The antibody Fv studied here covers a mostly helical surface of an XRE family transcriptional regulator from Staphylococcus, taking in the C-terminal region and a stretch near the N terminus. All structures and outcomes below are computed from models of the interface, and none is measured.

Target sequence: MLIQERGLKMTELNNIINSLQSLFESESGYKISKNSGVPYQTVQDLRNGKTKLEDARFRTIIKLYSYYVSLKEH

Starting design: VH: QVQLLESGAVLARPGTSVKISCKASGFRLDNLIIHWVKQRPGQGLEWIGGNNLDTGETMYDPKFQGRVTITADTSTSTVFMELSSLRSEDTAVYYCARETVFSLDYWGQGTLVTVSS VL: DIQMTQSPSSLSASVGDRVTITCKASQDINYLLSWYQQKPEKAPKSLIYYSDLLQDGVPSRFSGSGSGTDYTLTISSLQPEDFATYYCLQFYSGPRTFGGGTKVEIK

Predicted structure:
Amino acid sequence: MLIQERGLKMTELNNIINSLQSLFESESGYKISKNSGVPYQTVQDLRNGKTKLEDARFRTIIKLYSYYVSLKEH
Amino acid sequence: QVQLLESGAVLARPGTSVKISCKASGFRLDNLIIHWVKQRPGQGLEWIGGNNLDTGETMYDPKFQGRVTITADTSTSTVFMELSSLRSEDTAVYYCARETVFSLDYWGQGTLVTVSS
Amino acid sequence: DIQMTQSPSSLSASVGDRVTITCKASQDINYLLSWYQQKPEKAPKSLIYYSDLLQDGVPSRFSGSGSGTDYTLTISSLQPEDFATYYCLQFYSGPRTFGGGTKVEIK
Repeated sequence: MLIQERGLKMTELNNIINSLQSLFESESGYKISKNSGVPYQTVQDLRNGKTKLEDARFRTIIKLYSYYVSLKEH
Repeated sequence: QVQLLESGAVLARPGTSVKISCKASGFRLDNLIIHWVKQRPGQGLEWIGGNNLDTGETMYDPKFQGRVTITADTSTSTVFMELSSLRSEDTAVYYCARETVFSLDYWGQGTLVTVSS
Repeated sequence: DIQMTQSPSSLSASVGDRVTITCKASQDINYLLSWYQQKPEKAPKSLIYYSDLLQDGVPSRFSGSGSGTDYTLTISSLQPEDFATYYCLQFYSGPRTFGGGTKVEIK
């Protein structure tokens, strides 16, 4: 939503969510937490569905997506 | 690794046009925005415009609207900026930069454009 | 369009000093602000995004803070390689806009 509503549009939210689902499938919760700076329990709650990605704080989404992008470039 | 390589310096006459290229390597151009930034000698950074390569959307600063065109050729991983009706205040270094996650995280080396009669 | 007012325009400091640079937006930009460092005849380098998130490879002496309209870049202990010009950039809406820059010089 926020990303879609800023003048020059960015990646659609659905694409970010799909990317983060892929991240959760390919990396351990410890590794994600360590490299993204997102607390471990927060990562695990998102990974196991206790918290929906759509309900996460935007700051959390930004941190997770930044880590995902870094993995795809290396 | 990740790199943006801009075309070489240009010497142009007033009233003509210049087209600068920005070739990407080490990443895909889809799902991101390429920005263009102007810096006159001894001056600060000035945003020109950007191109969302996923949606095709472009946006320009009103100061450049009508004189600037930003395009892309995804088959060659290259983005272009064309500036027309050149004038002396267009003498500057022009950077391309990649935006991911609300940051210009990689920049081209800059292209010097000199406009002189 | 969102105006970014960066201050100071220049400052003199010694190695080891704490340096603080501010950017004030003409409206709330909801943390969508980044900081850049530029050395003479070089392209800018990204330091901080989303107001306070450190870009990979940037030393921890750099930090960002702020909310709403007021944002700050802090260098906790200035090093010789930190003498440069610093810029903020807002990503909140409309044309992206840079602050006017802050030149950090040797005292």

Numbering is sequential along each chain, with no antibody scheme applied. Binder residues are labelled heavy or light, and the starting design is the first running best.

Round 1 changes heavy Arg28 to Trp, heavy Asp30 to Pro and heavy Val101 to Leu. Only the valine, in CDR-H3, has steady contacts, with target Ile62 and Tyr65. The trio is predicted to help binding and is carried forward. The pose shifts, and heavy Trp28 lies against target Tyr65, Tyr68, Val69, Lys72 and Glu73, with a backbone hydrogen bond to Glu73. Heavy Leu101 additionally reaches target Ile16, while heavy Pro30 makes no lasting contact. Greater burial of nonpolar surface plausibly explains the gain.

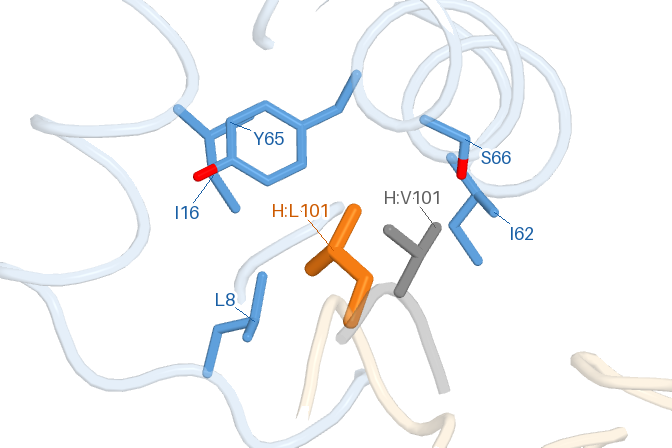
Heavy Val101 to Leu near target Ile16, Ile62 and Tyr65, with the old side chain gray, the new one orange and target residues blue. In every panel, a dashed line is a polar contact in that particular model; only those that persist from model to model count as bonds in the text.

Round 2 changes heavy Gly26 to Asn, heavy Asn52 to Phe, light Tyr49 to Asn and light Tyr50 to Lys. The heavy residues only graze the target. Both tyrosines rest on target Ile62; the first also hydrogen-bonds to Ser66, and the second covers Phe58 and Arg59. In silico, affinity falls far below the running best. No reliable pose emerges, perhaps because two packing rings are gone and a lysine is introduced near target Arg59.

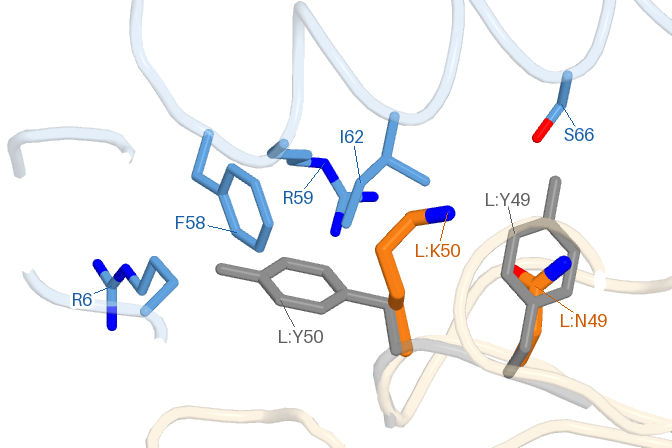
Light Tyr49 to Asn and Tyr50 to Lys, overlaid on the earlier pose near target Phe58, Arg59, Ile62 and Ser66.

Round 3 changes heavy Asp54 to Asn and light Gly94 to Thr. The aspartate hydrogen-bonds to target Asn15, and the glycine has no steady partner. The modelled variant performs better and becomes the running best. Neither new residue holds a contact, and the bond from light Tyr49 to target Ser66 lapses, so the contacts do not explain the gain.

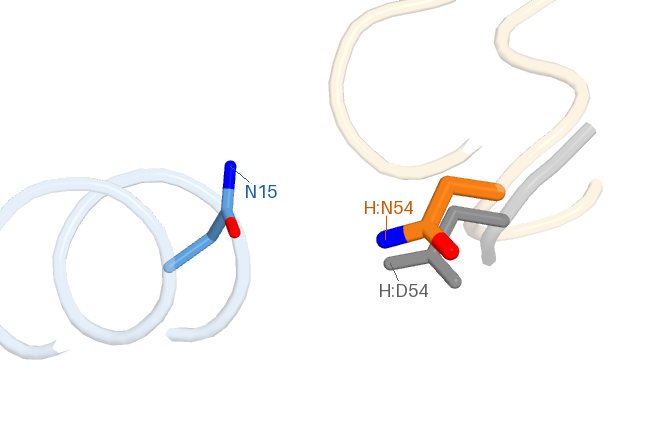
Heavy Asp54 to Asn beside target Asn15.

Round 4 makes four heavy mutations: Pro30 to Trp, Asn31 to Trp, Glu57 to Gln and Arg98 to Gln. The proline brushes target Asn15, and the asparagine contacts target Tyr65 and Val69. Heavy Glu57 and Arg98 form salt bridges with target Lys9 and Glu73, respectively. The set is predicted to hurt binding badly and is dropped. Its pose is uncertain; neutralizing both bridges and crowding CDR-H1 are each possible causes.

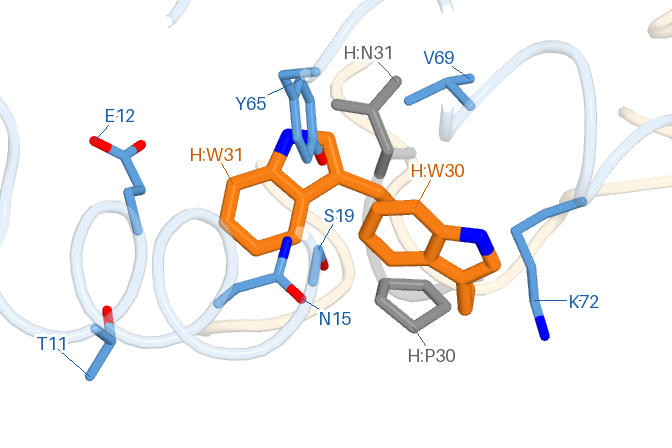
Heavy Pro30 to Trp and Asn31 to Trp, overlaid on the earlier pose near target Asn15, Tyr65 and Val69.

Round 5 reverts heavy Trp28 to Arg and heavy Leu101 to Val, and changes heavy Glu57 to Thr. These residues contact the target's C-terminal helix, the patch around Ile62, and Lys9, respectively. Computed affinity declines relative to the running best, which stays. Heavy Arg28 merely skims target Lys72, heavy Val101 no longer reaches target Ile16, and the salt bridge disappears. The result is consistent with the larger nonpolar residues mattering, though the lost charge may contribute.

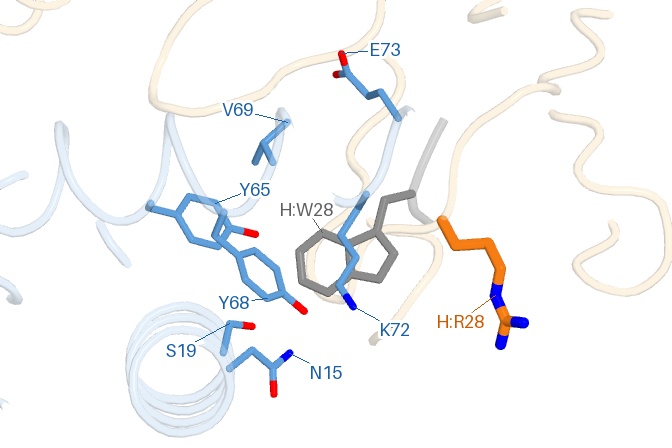
Heavy Trp28 to Arg beside target Tyr65, Tyr68, Val69, Lys72 and Glu73.

Round 6 changes heavy Leu29 to Val, heavy Thr100 to Leu, light Asn30 to Asp and light Leu32 to Tyr. The threonine packs against target Tyr65, both light residues lightly touch target Arg6, and heavy Leu29 has no steady contact. This form is predicted to outperform the running best and replaces it. Both new heavy residues meet target Val69. Light Asp30 forms a salt bridge with target Arg6, while light Tyr32 hydrogen-bonds to that arginine's backbone and packs against it and target Phe58. Engaging Arg6 through both charge and shape probably helps, although no mutation is isolated.

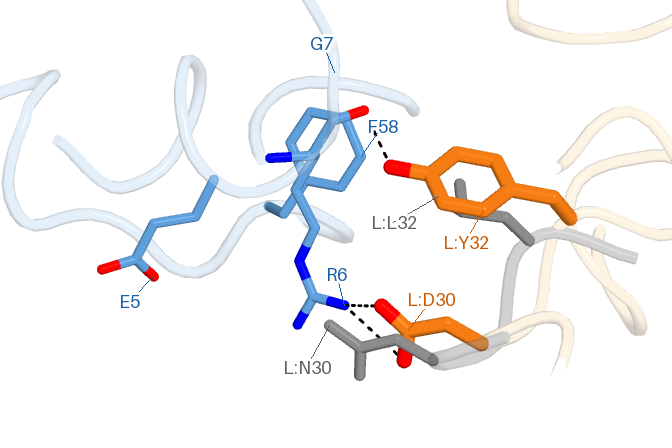
Light Asn30 to Asp and Leu32 to Tyr near target Arg6 and Phe58.

Round 7 changes heavy Phe27 to Met, heavy Ile33 to Val, heavy Leu100 to Val and light Asp52 to Glu. The first two contribute little direct contact, the leucine rests on target Val69, and the aspartate pairs with target Arg59. Predicted binding suffers greatly, and the mutations are discarded. Heavy Val100 touches target Tyr65 instead, and light Glu52 keeps the salt bridge. These modest changes do not account for so large a loss.

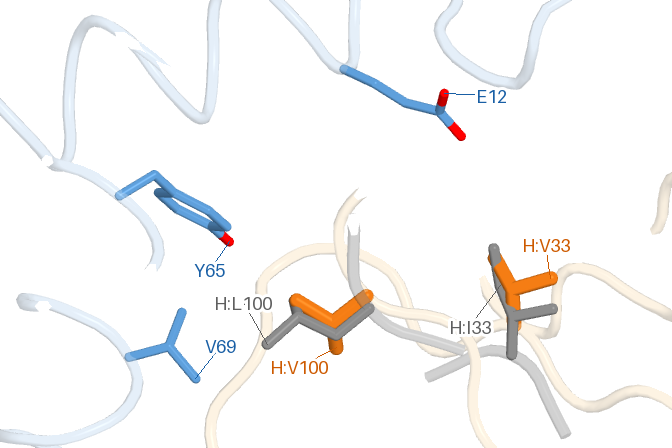
Heavy Leu100 to Val and Ile33 to Val, with target Glu12, Tyr65 and Val69.

Round 8 changes heavy Gly26 to Ala, heavy Phe102 to Trp and light Asp52 to Ser. The glycine grazes target Glu73, the phenylalanine packs against target Phe58, and the aspartate bridges to target Arg59. In silico, affinity drops below the running best. Heavy Trp102 spreads over target Gly7, Leu8, Phe58 and Ile62, but light Ser52 offers Arg59 only a hydrogen bond, and heavy Val29 leaves target Val69. These losses may outweigh the broader aromatic contact.

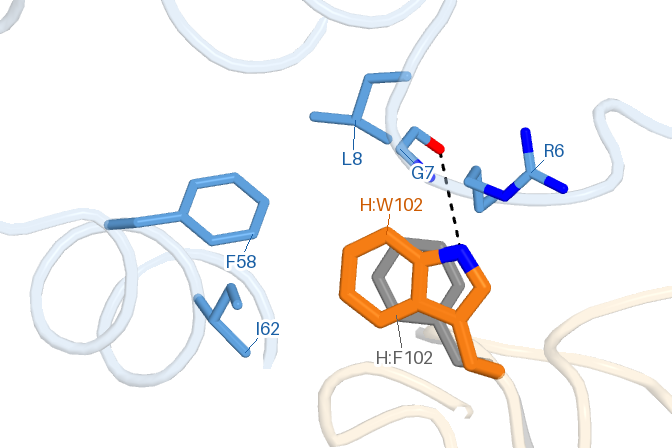
Heavy Phe102 to Trp among target Gly7, Leu8, Phe58 and Ile62.

Round 9 alters CDR-H1, changing heavy Gly26 to Asn, Phe27 to Leu and Pro30 to Glu. The first two sit at the fringe of target Glu73, and the proline now packs against target Asn15. The modelled variant performs worse and is set aside. The fringe contacts persist, but heavy Glu30 scarcely reaches target Asn15. Replacing glycine and proline may also disturb the loop's shape.

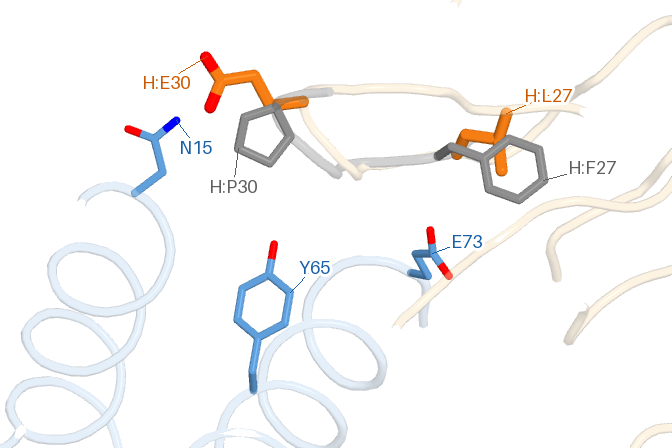
Heavy Pro30 to Glu and Phe27 to Leu near target Asn15, Tyr65 and Glu73.

Round 10 changes heavy Arg98 to His and light Asp52 to Thr, the salt-bridge partners of target Glu73 and Arg59, respectively. The pair is predicted to weaken binding sharply and is not kept. No dependable pose is found. Histidine is shorter than arginine and mostly uncharged, and threonine is neutral, so both charge pairs are probably forfeited.

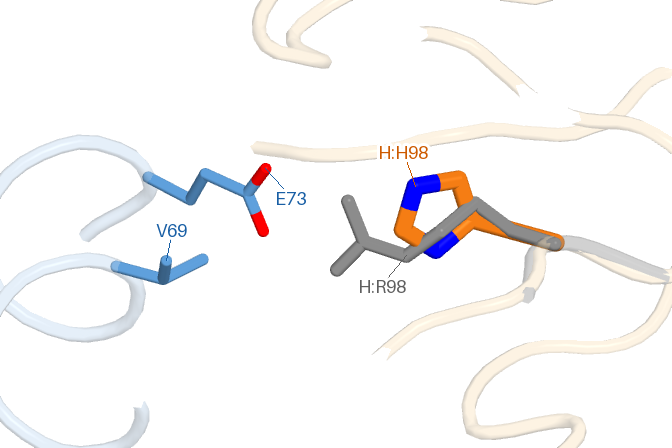
Heavy Arg98 to His, overlaid on the earlier pose near target Val69 and Glu73.

Round 11 changes heavy Phe102 to Ser and light Tyr32 to Lys. Both rings touch target Phe58, and the tyrosine also holds target Arg6. Computed affinity falls steeply from the running best. Heavy Ser102 has no steady contact, and light Lys32 only brushes target Arg6 and Gly7. The likely cost is reduced aromatic packing around Phe58, along with a positive charge placed beside an arginine.

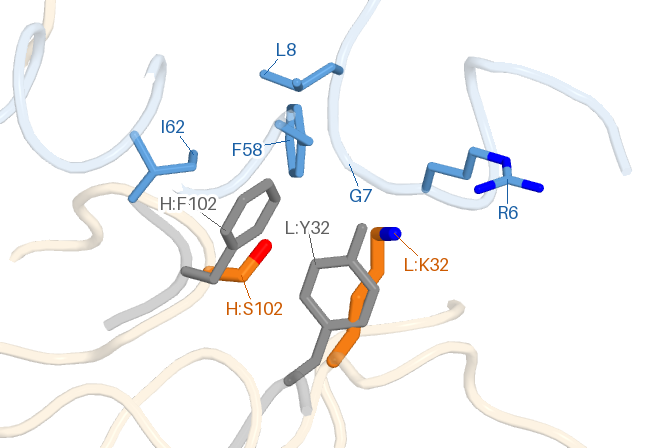
Light Tyr32 to Lys and heavy Phe102 to Ser near target Arg6, Gly7 and Phe58.

Round 12 changes heavy Trp28 to Thr, light Asp30 to Ser, light Tyr31 to Lys and light Ser51 to Ala. The tryptophan spans the target's C-terminal helix, the aspartate pairs with target Arg6, and the others lack steady contacts. This form is predicted to do worse than the running best. Heavy Thr28 retains target Lys72 and Glu73 but loses Tyr65, Tyr68 and Val69. The Arg6 bridge vanishes, and light Lys31 sits near the like charge of target Arg59. Each could contribute.

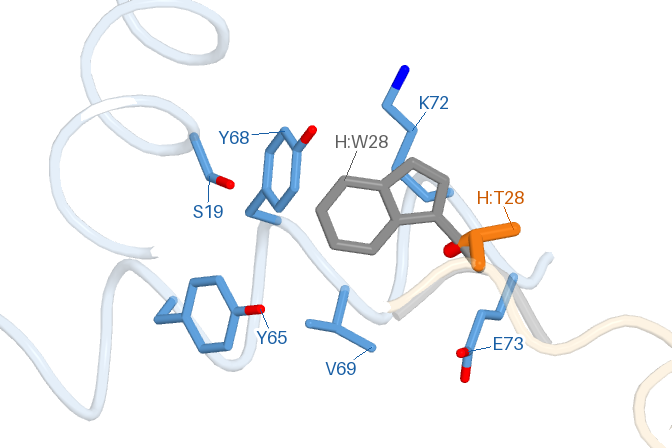
Heavy Trp28 to Thr beside target Tyr65, Tyr68, Val69, Lys72 and Glu73.

Round 13 changes heavy Glu57 to Asp and light Asp52 to Trp, which bridge to target Lys9 and Arg59, respectively. The mutations are expected to hurt binding severely and are discarded. Heavy Asp57 keeps its charge but appears too short to hold the lysine. Light Trp52 packs against target Arg59 and Lys63 without a salt bridge, and heavy Trp28 loses part of its footprint. The added packing apparently cannot compensate.

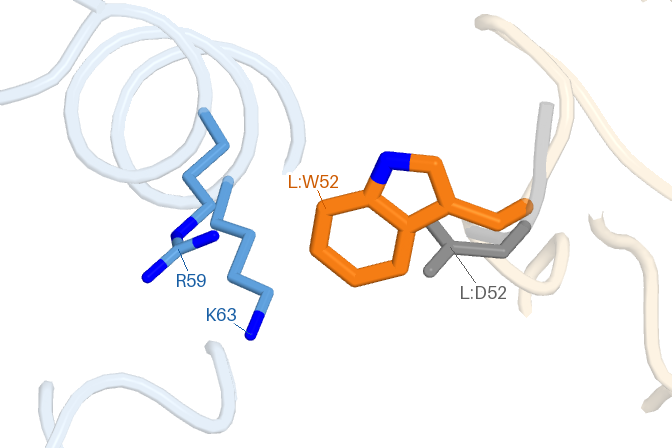
Light Asp52 to Trp beside target Arg59 and Lys63.

Round 14 changes heavy Tyr106 to Leu and light Asp30 to Ser. The tyrosine just reaches target His74, and the aspartate pairs with target Arg6. In silico, affinity ends far below the running best. Neither replacement keeps a steady contact. The lost bridge probably matters, but the same serine accompanies a smaller decline in round 12, so the tyrosine may also support CDR-H3.

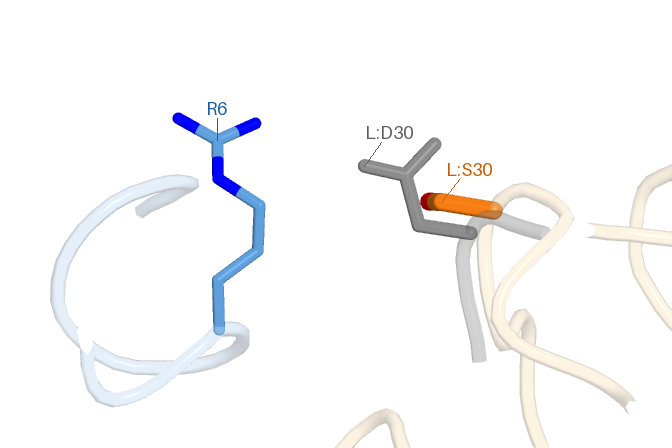
Light Asp30 to Ser beside target Arg6.

Round 15 changes heavy Glu57 to Asp, heavy Arg98 to Tyr, light Asp30 to Gln and light Tyr50 to Glu. The first three pair with target Lys9, Glu73 and Arg6, respectively, and the tyrosine covers target Phe58, Arg59 and Ile62. The modelled variant performs much worse than the running best. It has no trustworthy pose, plausibly because several charge pairs and a packing ring are disrupted together.

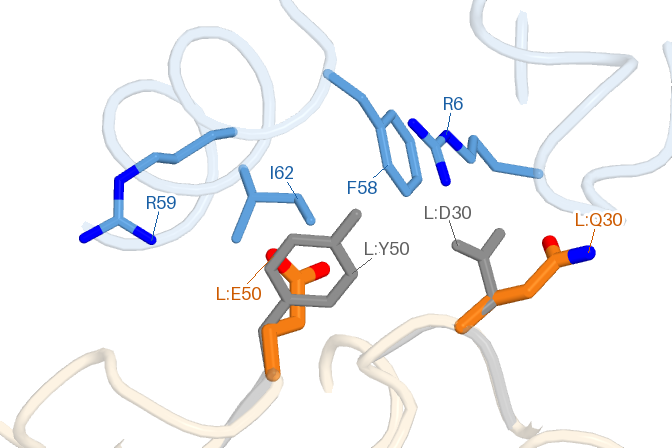
Light Tyr50 to Glu and Asp30 to Gln, overlaid on the earlier pose near target Arg6, Phe58, Arg59 and Ile62.

The best design overall is that of round 6, which carries the mutations of rounds 1, 3 and 6. It is predicted to bind far better than the start, with moderate confidence in the modelled interface.

Final design: VH: QVQLLESGAVLARPGTSVKISCKASGFWVPNLIIHWVKQRPGQGLEWIGGNNLNTGETMYDPKFQGRVTITADTSTSTVFMELSSLRSEDTAVYYCARELLFSLDYWGQGTLVTVSS VL: DIQMTQSPSSLSASVGDRVTITCKASQDIDYYLSWYQQKPEKAPKSLIYYSDLLQDGVPSRFSGSGSGTDYTLTISSLQPEDFATYYCLQFYSTPRTFGGGTKVEIK

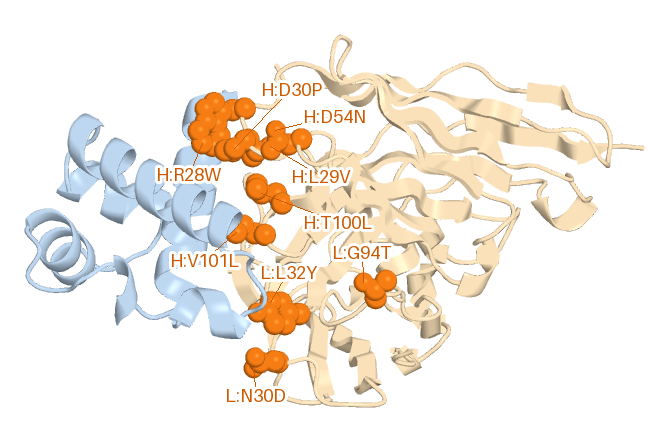
The final complex, with the target pale blue, the binder pale orange and side chains that differ from the start as orange spheres.

Because every round combines mutations, the preferences at individual positions are inferred. The predictions favor broad nonpolar coverage of the target's helical face: a large aromatic at heavy 28 over Tyr65, Tyr68 and Val69, and leucines at heavy 100 and 101 against Val69 and Ile62. Around target Phe58 and Ile62, they favor phenylalanine at heavy 102 and tyrosines at light 32, 49 and 50.

They also favor complementary charges of suitable reach: light Asp30 for target Arg6, light Asp52 for Arg59, heavy Glu57 for Lys9 and heavy Arg98 for Glu73. The changes to avoid, on these predictions, are neutralizing or shortening those partners, replacing the interface aromatics with small or charged residues, and placing lysine near target Arg6 or Arg59.